# Mutating a nanobody against a Knr4/Smi1-like protein

The target is a Knr4/Smi1-like domain-containing protein from Pseudomonadota.

Target sequence: MDSMNIEALKQILQSWINEGYAEGELSVEPEWYVLWHPEEIEEINRDYQLPEYAPGFLTFGGNGGGELLVVNDVGEVFYLPSIGMAPDTAIKIASNLQEFKEYMQ

Starting nanobody, numbered sequentially along the chain: DVQLVESGGGLVQPGGSLRLSCAASGFTVSSYPMGWFRQAPGKEREFIGSIQPIGGRTFYAVSEKGRFTISRDNSKNTLYLQMNSLRPEDTAVYYCAALEEISPHSPKTYWGQGTLVTVSS

Co-folded model of the target and the binder:
């Protein structure tokens, strides 16, 4: 079981961007995705205060409507609200980032 | 200028109901994520629930357990919190909040001044 950290996430996002993914429809909730750029994800996570409000999660995108796409330290994928952010508000949508990628269009 | 003004607080008996309002100006309530929080004396601010701009998906704190409902009326630019089956431990100042996300680098939360809810016989 691979651990997920910021450097691994940056590499995955860069790979997806190189394949042409940026934003589009998701086949599951929250129905839309916008990927953060790898160079920006440290700052974005700090600006949303994930270390304080949702420890154990890293945001890698959002749906443009107040829901963040996040991954935990074991690579499971969730969405959670940007207001009222907490680990118990996270809703699981995939077991890993490869599965999540299959939902992106 | 973004402003949030809560109203509807007051004294209510245990078991009663109360609806709080949050009148917004400077933005459209359907355009920002919004939510309700509360703070009891001597306690940290506590999340109650939120509503998303598009689609209106709601999130509620697990501890709330279905007594409170968030809604909005876009024609009045107002967010609501319906509180049912009130208990003395619901006594708190209730705050409305809105999240402005001009960019993913600059999220900013706006807060109202609060409205006091007292649940007491």
């Amino acid at each position: 079981m691979d651990s997920m950290n910021i450097e691994a996430l940056k590499q995955i996002l860069q790979s997806w961007i190189n394949e042409g993914y940026a934003e589009g429809e998701l086949s599951v909730e929250p129905e839309w995705y916008v990927l953060w750029h790898p160079e920006e994800i440290e700052e974005i996570n700090r600006d949303y205060q994930l270390p304080e409000y949702a420890p154990g999660f890293l945001t890698f995108g959002g749906n443009g409507g107040g829901e963040l796409l996040v991954v935990n330290d074991v690579g499971e994928v969730f969405y959670l609200p940007s207001i009222g952010m907490a680990p118990d508000t996270a809703i699981k949508i995939a077991s890993n980032l490869q599965e999540f990628k299959e939902y992106m269009q | 200028d973004v402003q949030l003004v809560e109203s509807g607080g007051g004294l209510v008996q245990p078991g009663g109901s109360l609806r709080l309002s949050c009148a917004a100006s400077g933005f459209t309530v359907s355009s920002y994520p919004m939510g309700w929080f509360r703070q009891a004396p001597g306690k940290e601010r506590e999340f109650i629930g939120s509503i998303q701009p598009i689609g209106g998906r709601t999130f509620y704190a697990v501890s709330e357990k279905g007594r409170f409902t968030i809604s909005r009326d876009n024609s009045k630019n107002t967010l609501y919190l319906q509180m049912n089956s009130l208990r003395p431990e619901d006594t708190a100042v209730y705050y409305c909040a809105a999240l402005e996300e001009i960019s993913p680098h600059s999220p900013k939360t706006y807060w109202g001044q609060g409205t006091l809810v007292t649940v007491s016989s």

All structures and outcomes here are computed predictions, not assay measurements.

## Trial 1: L99P

Problem: Does L99P in CDR3 reduce the binder's predicted affinity?

Solution: Yes, sharply. L99 rests against target S82 and I83, and with proline the binder has no reliable modelled placement. Proline probably sacrifices that packing and distorts the loop. The starting design remains the current lead.

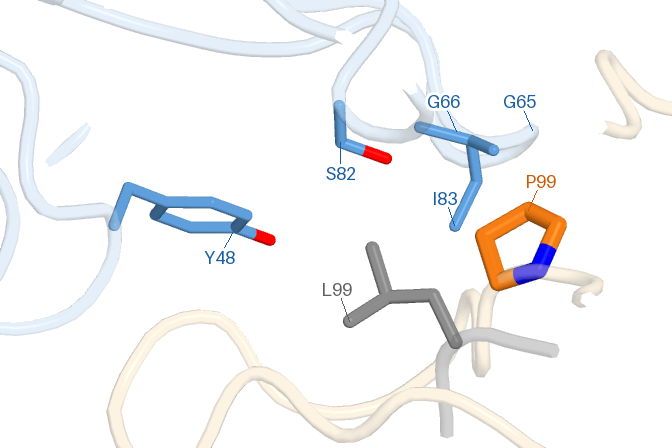
L99P near target S82 and I83, with the old side chain gray, the new one orange and target residues blue. The close-ups each come from a single predicted structure, whose polar contacts are dashed; a bond that most other predictions lack is treated as absent in the text.

## Trial 2: P104K

Problem: Does P104K in CDR3 make the binder stickier?

Solution: No, it is predicted to be about equally sticky. Lysine keeps proline's contacts with target W36 and I44 and adds a salt bridge to E40, for no apparent benefit. It is not kept.

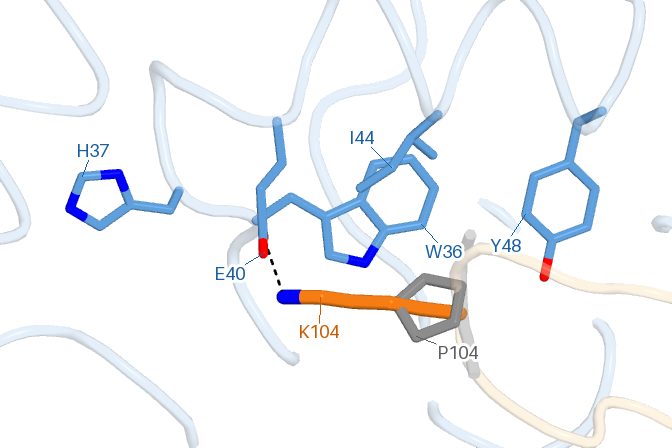
P104K beside target W36, E40 and I44.

## Trial 3: P53A+G55R

Problem: If CDR2 carried P53A+G55R, would binding get stronger?

Solution: Yes, predicted binding strengthens. Unlike proline, A53 has a backbone NH, and it forms a backbone hydrogen bond with target G65. R55 adds a salt bridge to target E31, where glycine had no lasting contact. Either could explain the gain, which comes despite binder P33 leaving target I83. This becomes the current lead.

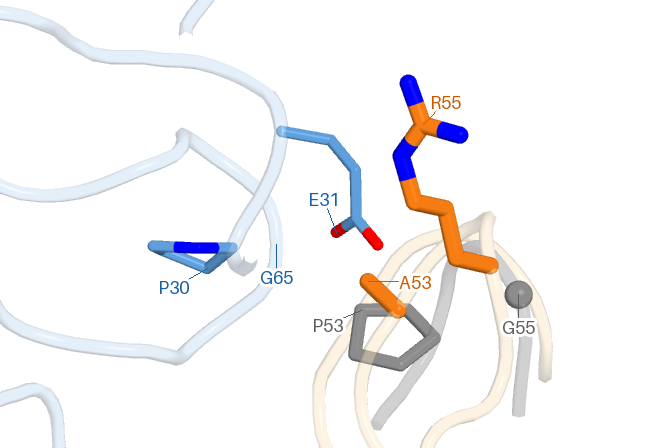
P53A+G55R with target P30, E31 and G65.

## Trial 4: P107I

Problem: Does P107I in CDR3 strengthen binding?

Solution: No, modelled binding gets weaker. Both residues lie against target D47 and Y48, so the contacts don't explain the drop. Proline's rigid ring may help shape the loop.

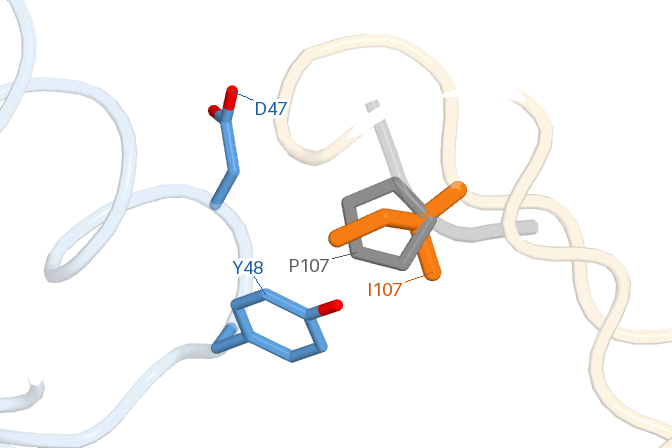
P107I beside target D47 and Y48.

## Trial 5: Q52M+I54G

Problem: Would one expect Q52M+I54G in CDR2 to bind less well than the current lead?

Solution: No, better binding is expected. Glutamine touches only target E67, while the flexible, nonpolar methionine spans G66, E67 and P81. G54 gives up just a glancing contact with target G64. Binder P33 also regains target I83, and binder R57 hydrogen-bonds to target Y79. Broader packing plausibly helps, though neither mutation is isolated. Both join the current lead.

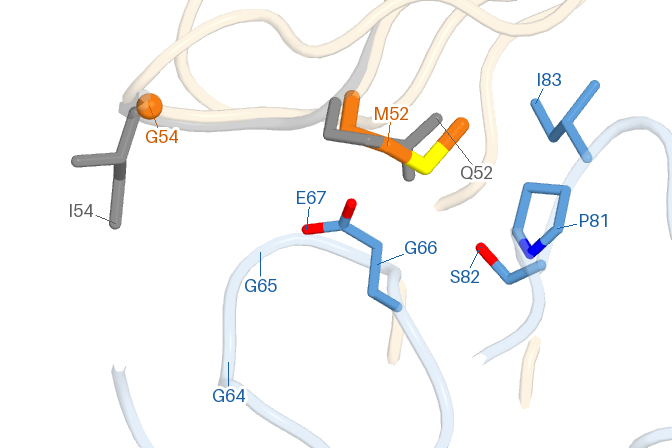
Q52M+I54G with target G64, G66, E67 and P81.

## Trial 6: M52N+R55A

Problem: Is the M52N+R55A variant a weaker or stronger partner?

Solution: Far weaker, by prediction. N52 hydrogen-bonds to target E67 but abandons G66 and P81, and A55 cannot bridge to target E31. Binder P33 and S50 also lose interactions with target I83. New hydrogen bonds from CDR3 apparently cannot compensate.

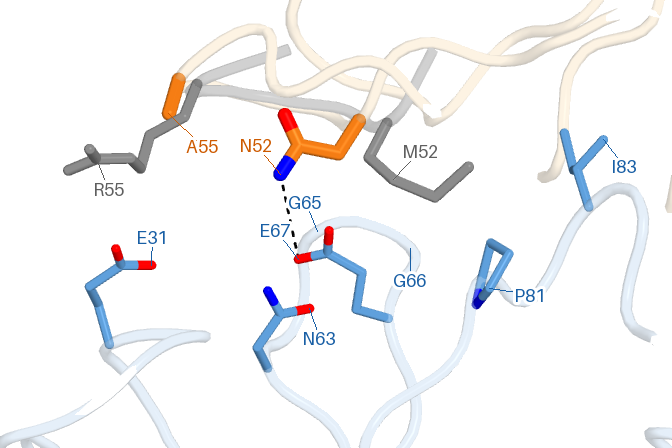
M52N+R55A with target E31, G66, E67 and P81.

## Trial 7: A97I+A98I

Problem: Does A97I+A98I, at the base of CDR3, reduce affinity?

Solution: No, predicted affinity is about unchanged. Both alanines graze target I83. I97 now packs against it, while I98 makes no lasting contact and binder R57 loses its hydrogen bond to target Y79. The pair is not kept.

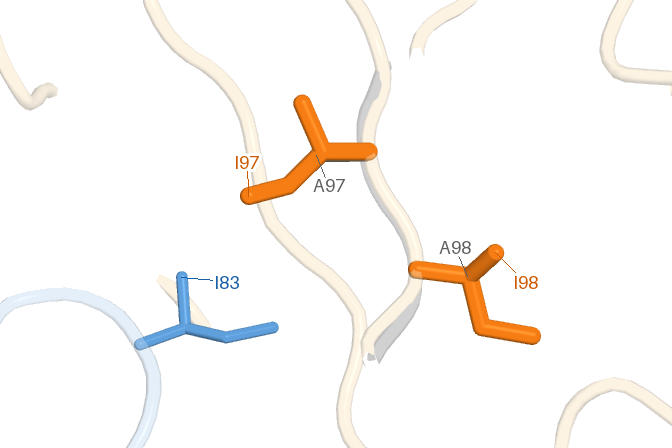
A97I+A98I near target I83.

## Trial 8: A53Y

Problem: Does A53Y in CDR2 make the binder stickier?

Solution: No, it is modelled as less sticky. Tyrosine contacts target G64 and G65 and hydrogen-bonds to the G64 backbone, but the backbone bond with G65 disappears, as does binder R57's bond to target Y79. These losses may outweigh new CDR3 contacts with target E40 and S82.

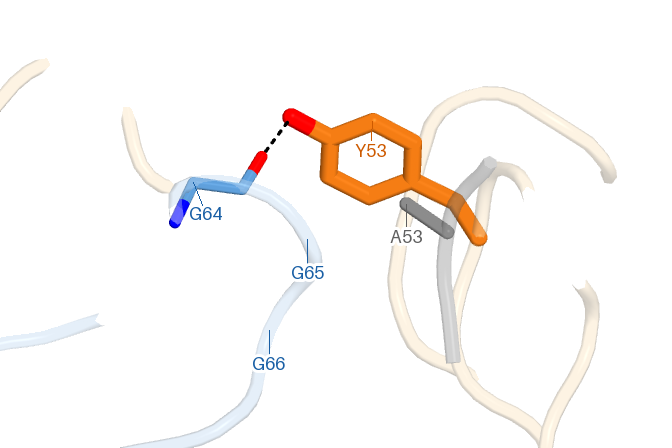
A53Y beside target G64, G65 and G66.

## Trial 9: P104E

Problem: If CDR3 carried P104E, would binding get stronger?

Solution: Yes, computed binding gets stronger. In the current lead, P104 only brushes target E40 and I44. Glutamate puts a negative charge near E40, normally a repulsive arrangement, and binder R55 loses its salt bridge to target E31. The contacts don't explain the gain, but P104E joins the current lead.

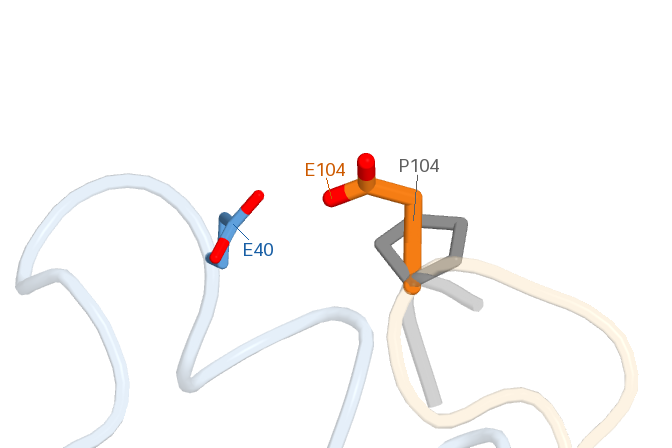
P104E near target E40.

## Trial 10: P33T+E101Q

Problem: Does P33T+E101Q strengthen binding?

Solution: No, predicted binding gets much weaker. In CDR1, T33 keeps target I83 but trades packing on G66 for a hydrogen bond to the G65 backbone. In CDR3, Q101 loses glutamate's hydrogen bond to target Y48, and binder L99 slips off target S82. Either mutation could be responsible.

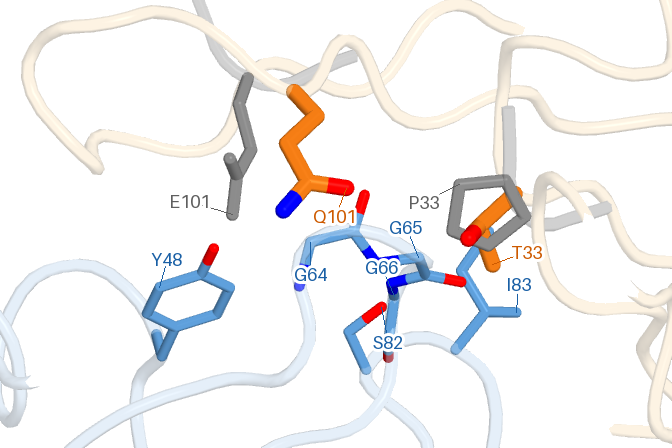
P33T+E101Q with target Y48, G65, G66 and I83.

## Trial 11: P33S

Problem: Would one expect P33S in CDR1 to bind less well than the current lead?

Solution: Yes, weaker binding is expected. Serine still touches target I83 but misses G66, which suggests that proline's nonpolar ring fills this spot better. Binder R55 recovers its salt bridge to target E31 without rescuing the design.

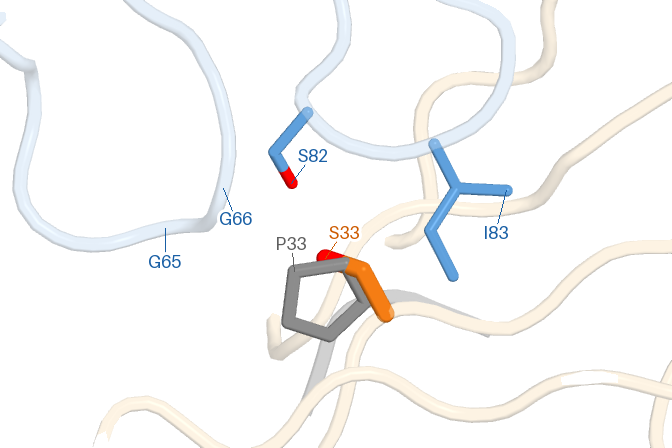
P33S beside target G66 and I83.

## Trial 12: M34H+M52Y

Problem: Is the M34H+M52Y variant a weaker or stronger partner?

Solution: Much weaker, by prediction, with no dependable bound structure. Tyrosine may be too bulky for M52's place against target G66, E67 and P81. M34 in CDR1 hardly reaches target I83, but this position usually faces a nanobody's core, which histidine could disturb.

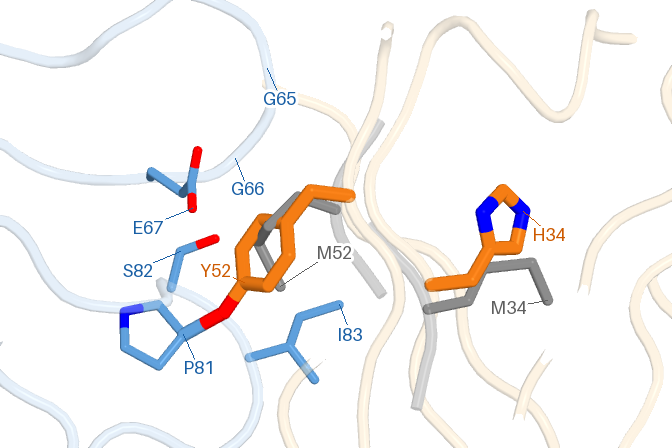
M34H+M52Y with target G66, E67, P81 and I83.

## Trial 13: M52N

Problem: Does M52N alone reduce affinity?

Solution: Yes, predicted affinity falls steeply. Asparagine again hydrogen-bonds to target E67 while losing G66 and P81. Binder P33 and V62 also come away from target I83 and D88, respectively. A polar bond seems a poor substitute for methionine's broad packing.

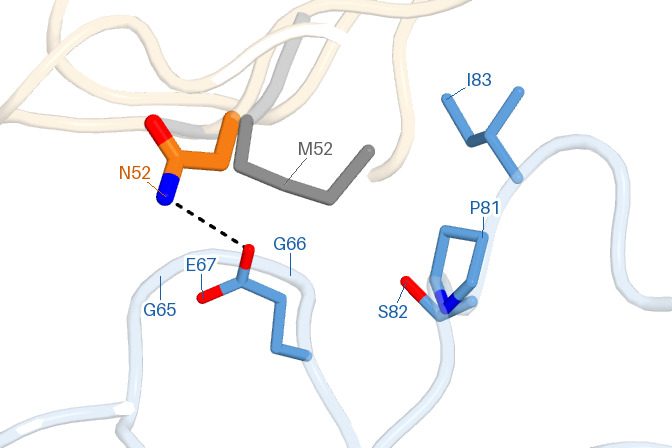
M52N beside target G66, E67 and P81.

## Trial 14: S50N+A97G

Problem: Does S50N+A97G make the binder stickier?

Solution: No, it is modelled as far less sticky. N50 in CDR2 keeps serine's hydrogen bond to the backbone of target I83 but stops packing against that residue, as do binder P33 and F47. G97, like alanine, only skims it. Together, the mutations appear to loosen the hydrophobic pocket around target I83.

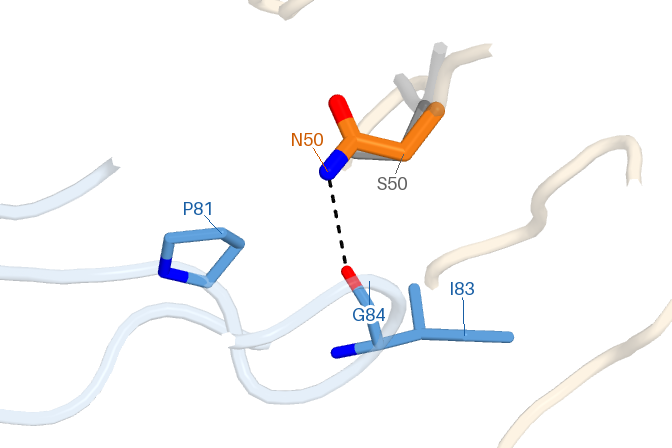
S50N with target P81, I83 and G84.

## Trial 15: P107S

Problem: If CDR3 carried P107S, would binding get stronger?

Solution: No, it is predicted to weaken greatly. Serine loses proline's hold on target D47 and Y48. Binder P33, L99 and H105 also lose target G66, S82 and W36, respectively, suggesting that this proline positions more than its own side chain.

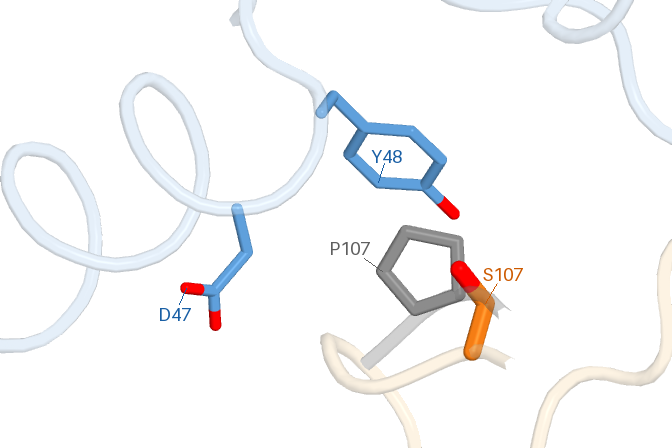
P107S beside target D47 and Y48.

## Trial 16: H105L

Problem: Does H105L in CDR3 strengthen binding?

Solution: No, computed binding gets far weaker. Histidine nestles against target W36 and I44, whereas leucine merely grazes D47. Binder P33 and F47 lose target I83, and binder R55 loses target E31. A flat, polar ring may fit here better than a branched hydrocarbon.

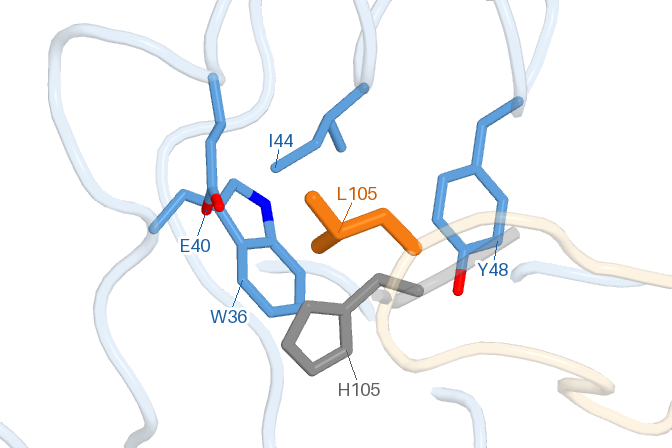
H105L with target W36, E40 and I44.

## Trial 17: P33A+R57L

Problem: Would one expect P33A+R57L to bind less well than the current lead?

Solution: Yes, much weaker binding is expected. R57 in CDR2 forms salt bridges with target E29, E31 and E67, while leucine retains only the packing against Y79. Binder R55 takes over target E29 and E67, apparently not enough to compensate. A33 also loses target G66, so both mutations may contribute.

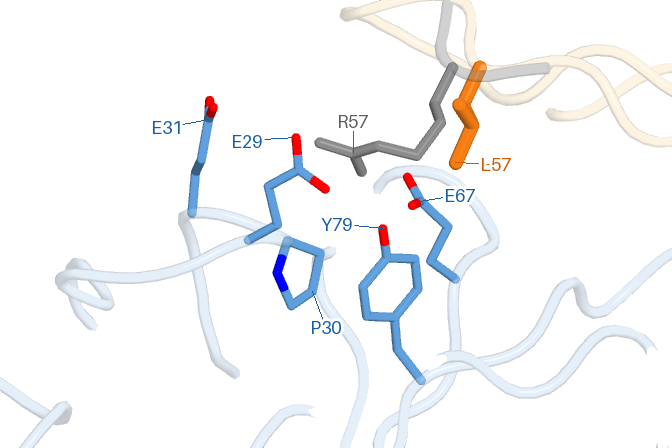
R57L with target E29, E31, E67 and Y79.

## What this target wants from a binder

The best design carries Q52M+P53A+I54G+G55R+P104E. It is predicted to bind far better than the starting nanobody, with a confidently modelled interface.

Final sequence: DVQLVESGGGLVQPGGSLRLSCAASGFTVSSYPMGWFRQAPGKEREFIGSIMAGRGRTFYAVSEKGRFTISRDNSKNTLYLQMNSLRPEDTAVYYCAALEEISEHSPKTYWGQGTLVTVSS

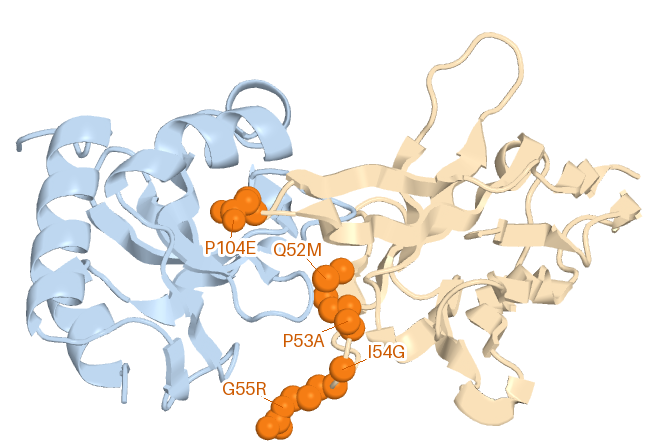
The final complex, with the target pale blue, the binder pale orange and side chains that differ from the start as orange spheres.

The predictions favor a largely nonpolar pocket around target I83, built from binder P33, F37, F47 and L99, with a small S50 bonding to the target backbone.

In CDR2, they favor flexible, nonpolar M52 across target G66, E67 and P81, and a small A53 whose backbone pairs with target G65. Positively charged R57 meets the target's acidic E29, E31 and E67, supported by binder R55 and aromatic F59.

In CDR3, they favor the H105 ring against target W36 and I44, and rigid P107 against target D47 and Y48, with binder E101 hydrogen-bonding to that tyrosine. Glutamate is preferred at binder position 104, for unclear reasons.

The predictions argue against proline at binder position 99, tyrosine at 53, leucine at 105, and replacing the prolines at 33 and 107. They also discourage trading broad packing for a hydrogen bond, as asparagine does at 52.